Student: The target is the UPF0122 protein GX981_07435 from Bacillota: MVEKIVEIGILFDFYGKLLTDRQYLAMELYYIYDYSLAEIGEELNISRQAVYDLIKRSEQKLYELEDTLNLVGKFNLNKKEIEKIAIVVEEIENEAKSVENRKIIERTKDLRELIRKIIENS

The starting minibinder is: SEEKERRRFFRRAFSQIRKLPLRGKGEEAIALYEGIAEEYKDSTDPAFAFFKEASLQVFDRYLF

Predicted complex (target, then binder):
Amino acid sequence: MVEKIVEIGILFDFYGKLLTDRQYLAMELYYIYDYSLAEIGEELNISRQAVYDLIKRSEQKLYELEDTLNLVGKFNLNKKEIEKIAIVVEEIENEAKSVENRKIIERTKDLRELIRKIIENS
Amino acid sequence: SEEKERRRFFRRAFSQIRKLPLRGKGEEAIALYEGIAEEYKDSTDPAFAFFKEASLQVFDRYLF
């Protein structure tokens, strides 16, 4: 299902380096490179069933890490809150333009730049 | 096979689109999507359909 591939891919982006090297490689081959279980088994020199078990355990670990650390959840909330701030800054800028207050216009321009840097650094 | 190579191409492209917004490069992710979507606009390949749906889900979660 596309939803699961997207979800696991996101978790893997945040937490993949906390997996063992073997877990990381199996998950990368399966979810990133679309290798079959048989192909991964050949690569790792283990059975198809062992690959399946390894992937399932790795998926469970990714979910457990998110349940504990909530980094994906925090990233999404921060993005939404920053967007709300950007909207308010735009409203302030429009009001400042309507009364031709150049000083406030410059400050809102500074604020938009700060918002952009926060998004880039997060 | 050619079909397998096509699937892997779209998966790698989706991986890049998924990661770019995390680095503050959401506009690059949209541009990459648009380039591939235009190139394959007449395709009925299920791998392209996957690519479109998966990429739009990422945009919905991260950019909108």

Tutor: All structures and binding changes here are computed predictions, not measurements.

Student: Is Lys19Glu in the binder a favourable change?

Tutor: It is predicted to be neutral. Lys19, on the binder's first helix, rests against target Asp13, while glutamate only grazes it. Reversing the charge beside an acid might seem costly, so this lysine probably contributes little. The starting design remains the reference, the best so far, on which the next step builds.

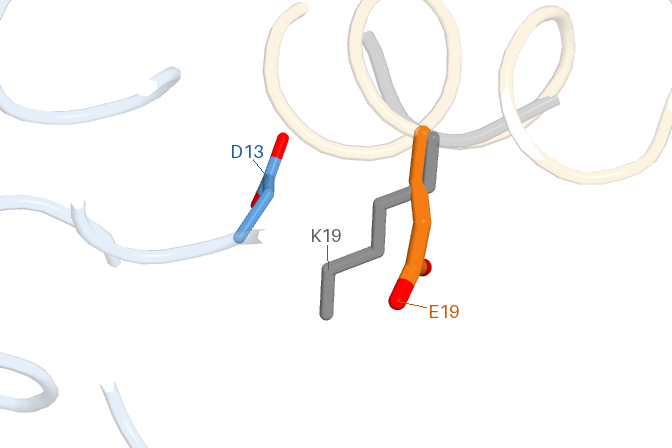
Lys19Glu beside target Asp13, with the old side chain gray, the new one orange and the target's residues blue. Each close-up shows one of several predicted models, with close polar atoms joined by dashes; the text counts only contacts that most of the models share.

Student: Is Arg23Leu an upgrade over the reference?

Tutor: No, it is modelled as a sideways move. Either side chain only brushes target Glu120, which suggests a peripheral position. Binder Arg61 also loses its contact with target Ile10, at no evident cost. Arg23 stays.

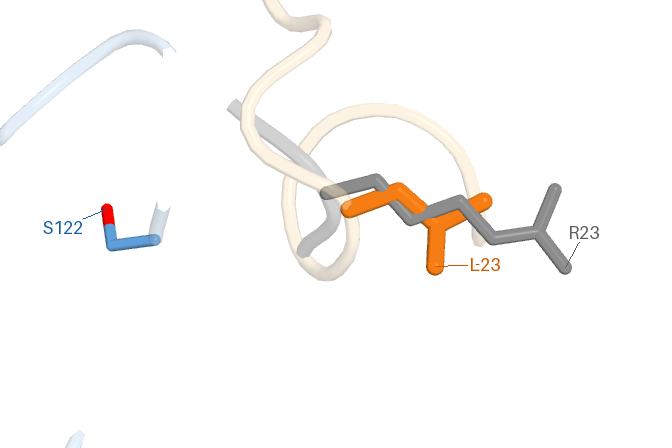
Arg23Leu, shown with target Ser122.

Student: Does Arg61Phe + Phe64Asn gain affinity?

Tutor: Yes, predicted affinity improves. On the third helix, Arg61 touches only target Ile10, whereas phenylalanine lies against Ile10, Val72 and Asn76, with a backbone hydrogen bond to Asn76. In the binder's tail, Phe64 has no lasting contact and asparagine just reaches target Lys80. Elsewhere, binder Arg11 leaves target Ile5. An aromatic ring covering nonpolar surface is the likely explanation, but this step cannot separate the two replacements. Both enter the reference.

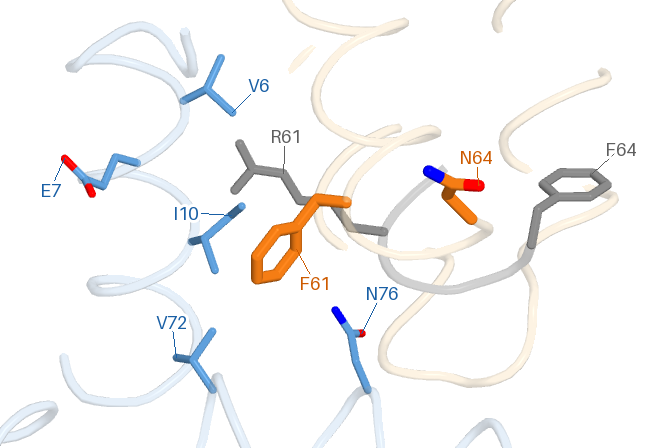
Arg61Phe + Phe64Asn, with target residues including Ile10, Val72 and Asn76.

Student: Following Arg18Met, how does the binder compare with the reference?

Tutor: It is predicted to bind far worse. Arg18, on the first helix, forms a salt bridge with target Asp13, hydrogen-bonds to the backbone of Gly9, and lies against both and Ile10. Methionine, long but uncharged, keeps only a nonpolar contact with Gly9. Binder Lys19 also leaves Asp13, and binder Phe61 loses its backbone hydrogen bond. A new contact between binder Tyr62 and target Phe14 does not compensate, so Arg18 stays.

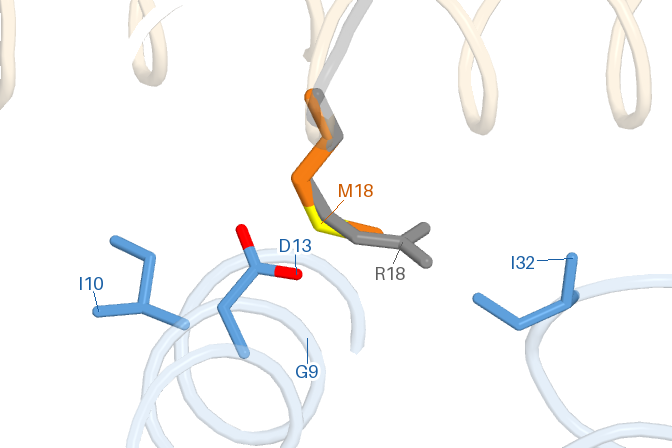
Arg18Met near target Gly9, Ile10 and Asp13, with the old binder laid onto the new pose.

Student: Is Glu53His + Leu63Gln favourable for binding?

Tutor: No, the prediction is unfavourable, and neither is kept. Both sit on the third helix. Glu53 has no stable contact in this reference, while histidine touches and hydrogen-bonds to target Glu3. Glutamine loses Leu63's faint contact with target Lys79, and binder Tyr62 gains one with target Asn76. These contacts don't explain the decline, and either replacement could be responsible.

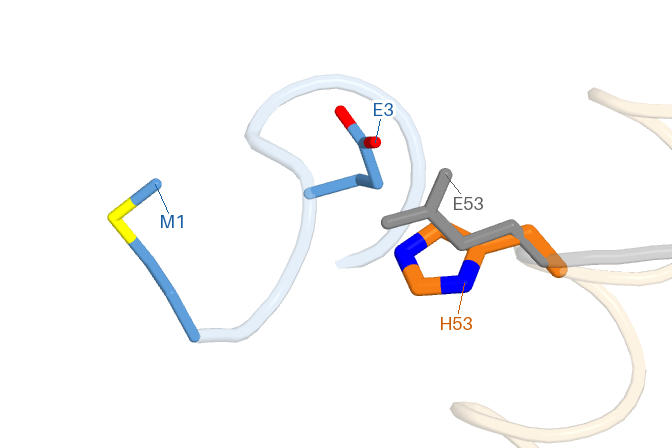
Glu53His, with target Met1 and Glu3.

Student: Would Ser15Tyr be an upgrade?

Tutor: No, predicted binding stays level. Ser15, on the first helix, skims target Ile32, and the larger tyrosine settles against it. Added contact does not always bring a benefit, and the reference keeps serine.

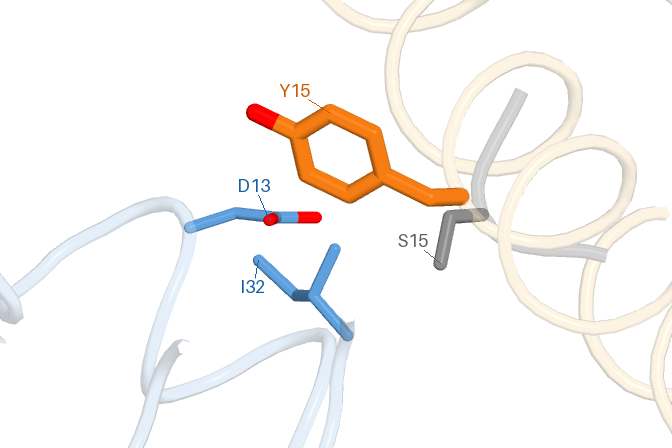
Ser15Tyr, with target Asp13 and Ile32.

Student: Is Arg18Asn a gain-of-affinity replacement?

Tutor: No, it sharply reduces predicted affinity. Asparagine keeps the hydrogen bond to target Gly9's backbone but loses arginine's packing and its salt bridge to Asp13. Neighbouring contacts shift too: binder Arg11 and Ser15 meet target Ile32, while binder Leu22 leaves target Phe75 and binder Phe61 loses its backbone bond. Since methionine also does badly, the site seems to need reach and positive charge together. Arg18 remains.

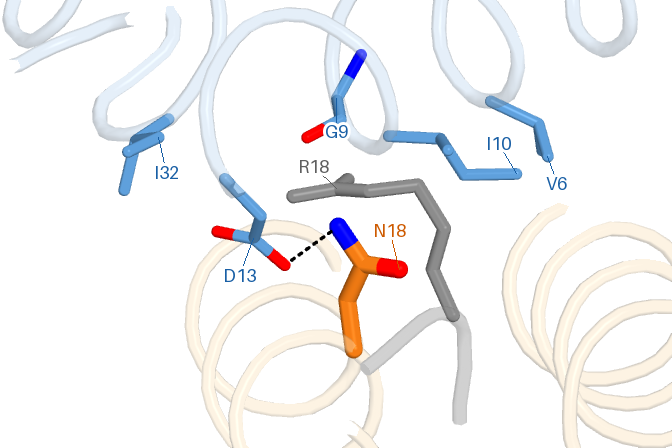
Arg18Asn, with target residues including Gly9, Ile10 and Asp13.

Student: How does the binder compare after Arg8Asn?

Tutor: It is expected to bind worse than the reference. From the first helix, Arg8 hydrogen-bonds to target Tyr33's backbone, leans on Tyr35 and pairs with Glu39. The short, polar asparagine only grazes target Tyr33 and Asp34, apparently offering nothing in exchange, so it is dropped.

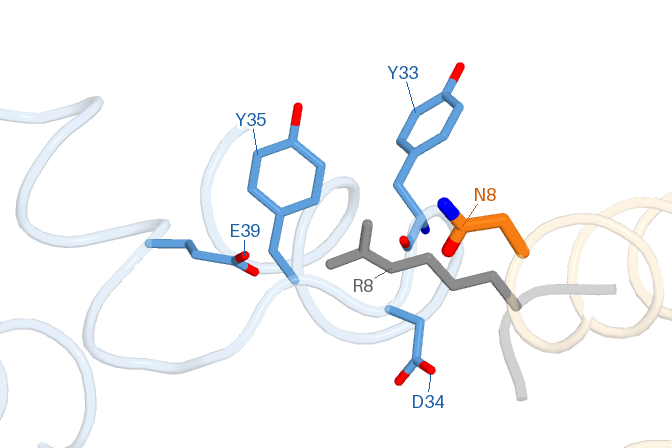
Arg8Asn, with target Tyr33, Asp34, Tyr35 and Glu39.

Student: Could you say whether Glu53Ser is favourable?

Tutor: It is predicted to be neither favourable nor harmful. Glutamate has no steady partner here, and serine scarcely reaches target Val2. Meanwhile binder Arg8 trades its contact with target Tyr35 for a hydrogen bond to Asp34's backbone. The reference is unchanged.

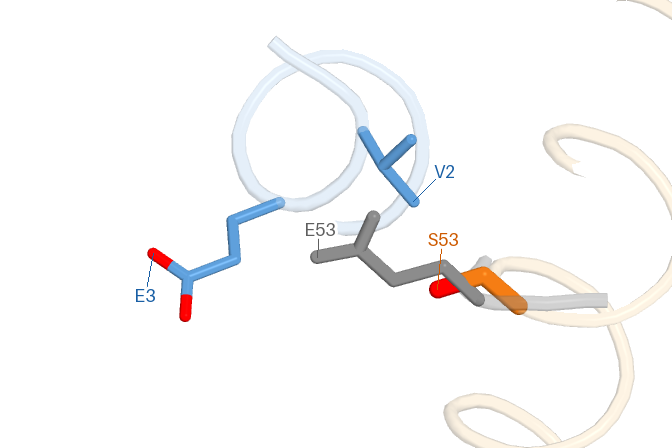
Glu53Ser, with target Val2 and Glu3.

Student: Is Lys4Arg an upgrade for binding?

Tutor: No, the prediction is a sideways move. Near the start of the first helix, either residue forms a salt bridge with target Glu39, so the two positive side chains look interchangeable. Lys4 stays.

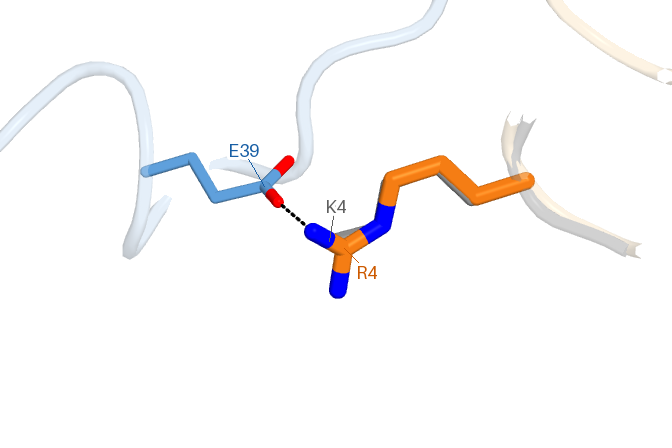
Lys4Arg beside target Glu39, with the old binder laid onto the new pose.

Student: Does Glu53Lys raise affinity?

Tutor: No, computed affinity is essentially unchanged. Lysine gains a contact with target Val2 but makes no salt bridge to the neighbouring Glu3. Glutamate, serine and lysine all fare alike, which suggests that charge matters little at binder position 53. Glutamate is retained.

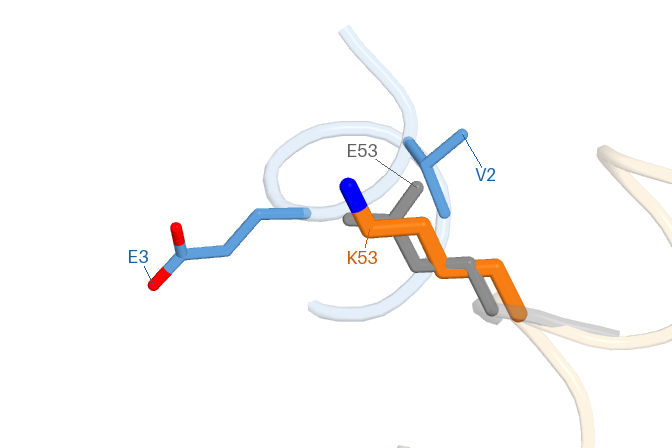
Glu53Lys, with target Val2 and Glu3.

Student: Following Phe61Asn, how does binding compare?

Tutor: It is modelled as far weaker than the reference. Phenylalanine's packing against target Ile10, Val72 and Asn76 shrinks to glancing contacts with Ile10 and Asn76, and its backbone bond goes. Binder Tyr62 gains a backbone hydrogen bond to target Lys79, without rescuing the design. This single replacement shows that Phe61 matters, probably because a small amide cannot cover that nonpolar patch. The ring stays.

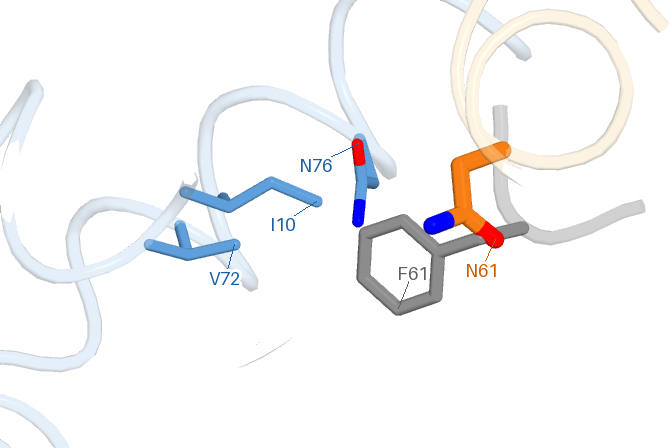
Phe61Asn, with target Ile10, Val72 and Asn76.

Student: Is Arg12Ile an upgrade over the reference?

Tutor: Yes, it is a predicted upgrade. Both residues lie against target Tyr33 from the first helix, but with isoleucine present, binder Arg8 packs against that tyrosine too. Arg12 makes no salt bridge, so a compact nonpolar side chain may simply suit the aromatic neighbour better. Ile12 joins the reference.

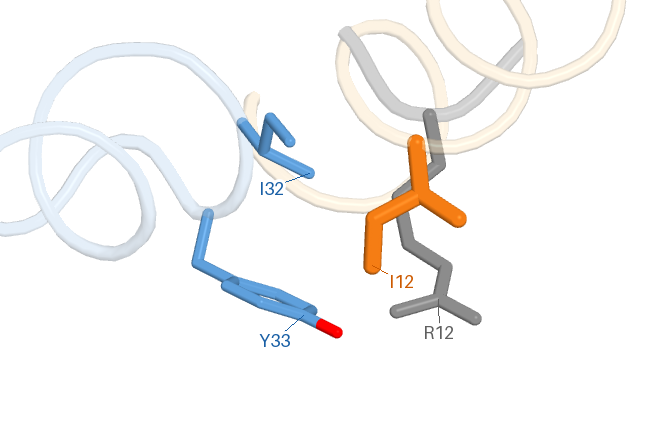
Arg12Ile, with target Ile32 and Tyr33.

Student: Is Gly26Asp a gain-of-affinity replacement?

Tutor: Yes, modelled affinity improves. Gly26, on the second helix, has no lasting contact with the target. Aspartate forms a salt bridge with target Lys79, although it also approaches the like-charged Glu83. The attraction appears to outweigh the repulsion, and Asp26 is carried forward.

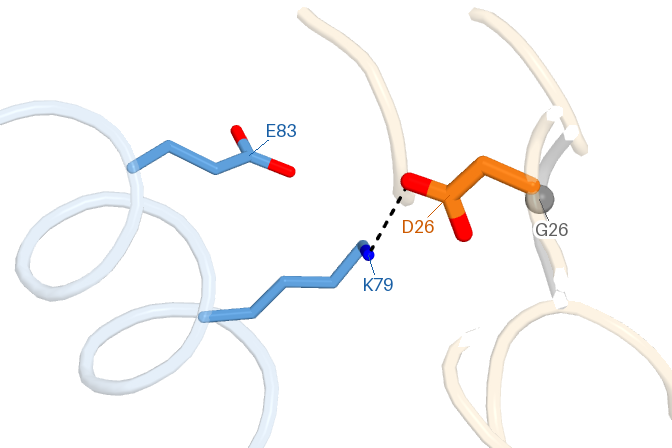
Gly26Asp, with target Lys79 and Glu83.

Student: With Arg11Asp, how does the binder compare?

Tutor: Its predicted binding is much worse. Arg11, on the first helix, hydrogen-bonds to target Tyr31's backbone and lies against Asp34, forming a salt bridge. Aspartate loses all of this and puts a negative charge near Asp34. Lost bonds and repulsion probably both contribute, and the reference keeps Arg11.

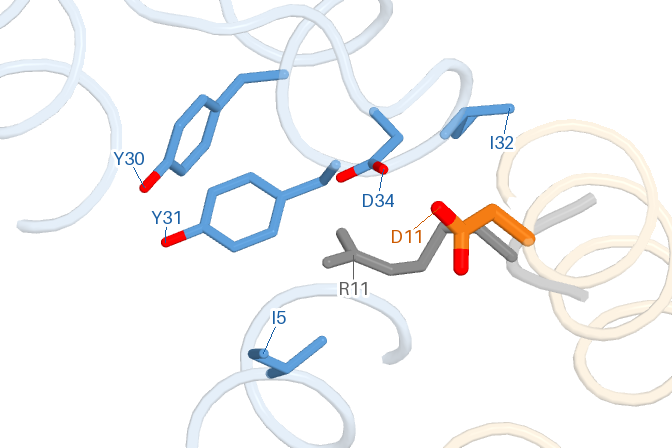
Arg11Asp, with target residues including Tyr31 and Asp34.

Student: Is Phe14Leu + Gln57Leu a favourable change?

Tutor: It comes out neutral in the prediction. On the first helix, leucine loses Phe14's contact with target Val6. On the third, Gln57 touches only Val6, while leucine reaches target Val2 and Glu3 as well. A loss and a gain may cancel, or neither may matter much; this step cannot tell us which. Neither replacement is kept.

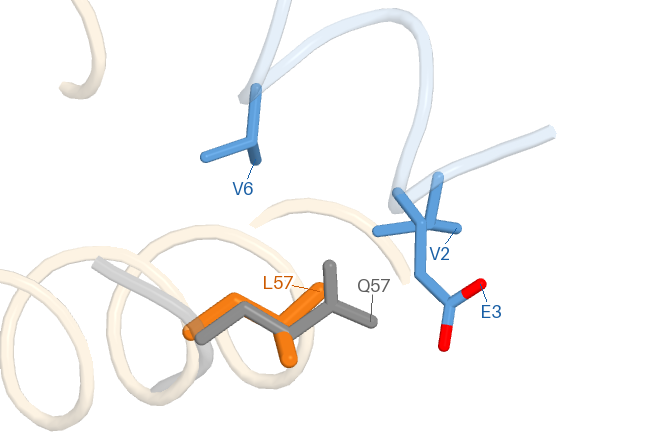
Gln57Leu, with target Val2, Glu3 and Val6.

Student: Would Leu22Met upgrade the binder?

Tutor: No, it is computed to be a sideways move. Leu22, late in the first helix, sits against target Asp13, Phe14 and Phe75. Methionine keeps the first two, and binder Ser15 gains contact with target Ile32. Either nonpolar side chain seems adequate, and leucine stays.

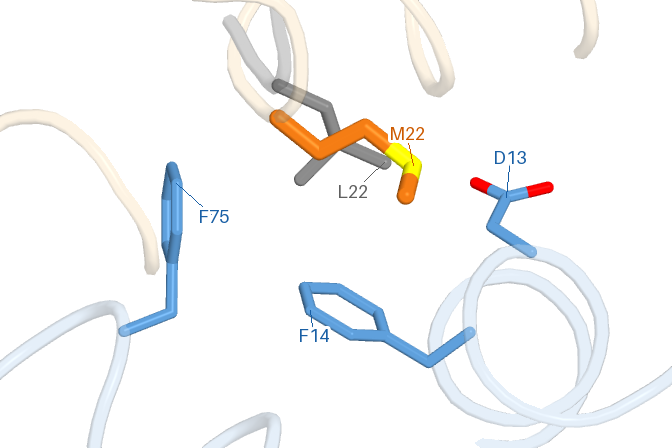
Leu22Met, with target Asp13, Phe14 and Phe75.

Student: Does Arg8Val increase affinity?

Tutor: No, expected affinity is about the same, so Arg8 stays. In this reference, arginine lies against target Tyr33 and Tyr35 and bonds to Tyr33's backbone, without its earlier salt bridge to Glu39. Valine keeps only the packing on Tyr33. That nonpolar contact may be enough, which would explain why asparagine does worse, although those two steps start from different references.

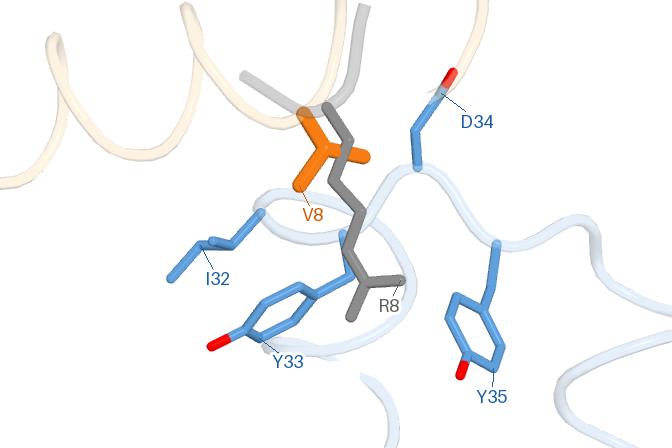
Arg8Val, with target Ile32, Tyr33, Asp34 and Tyr35.

Student: Which design is best overall?

Tutor: The one carrying Arg12Ile + Gly26Asp + Arg61Phe + Phe64Asn. It is predicted to bind far better than the start, with a confidently modelled interface. Its sequence is: SEEKERRRFFRIAFSQIRKLPLRGKDEEAIALYEGIAEEYKDSTDPAFAFFKEASLQVFDFYLN

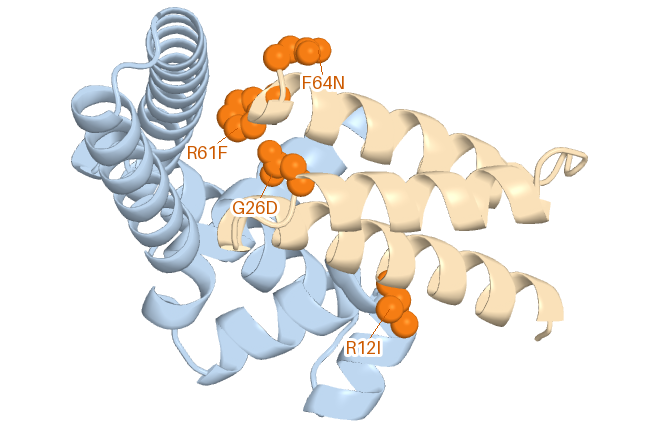
The final complex, with the target pale blue, the binder pale orange and the side chains that differ from the start as orange spheres.

Student: What does this target want from a binder?

Tutor: The predictions favour arginines at binder positions 11 and 18, pairing with target Asp34 and Asp13 while also bonding to its backbone. They equally favour a large nonpolar side chain, here phenylalanine, at binder position 61, over target Ile10, Val72 and Asn76. Around these anchors, they prefer binder Ile12 against target Tyr33 and binder Asp26 opposite target Lys79.

In the binder, they argue against an acid at 11, methionine or asparagine at 18, and a short polar residue at 61 or 8, though valine serves at 8. Glu53His + Leu63Gln is also disfavoured as a pair. Binder positions 4, 15, 19, 22, 23 and 53 tolerate the single replacements tried, with no predicted gain.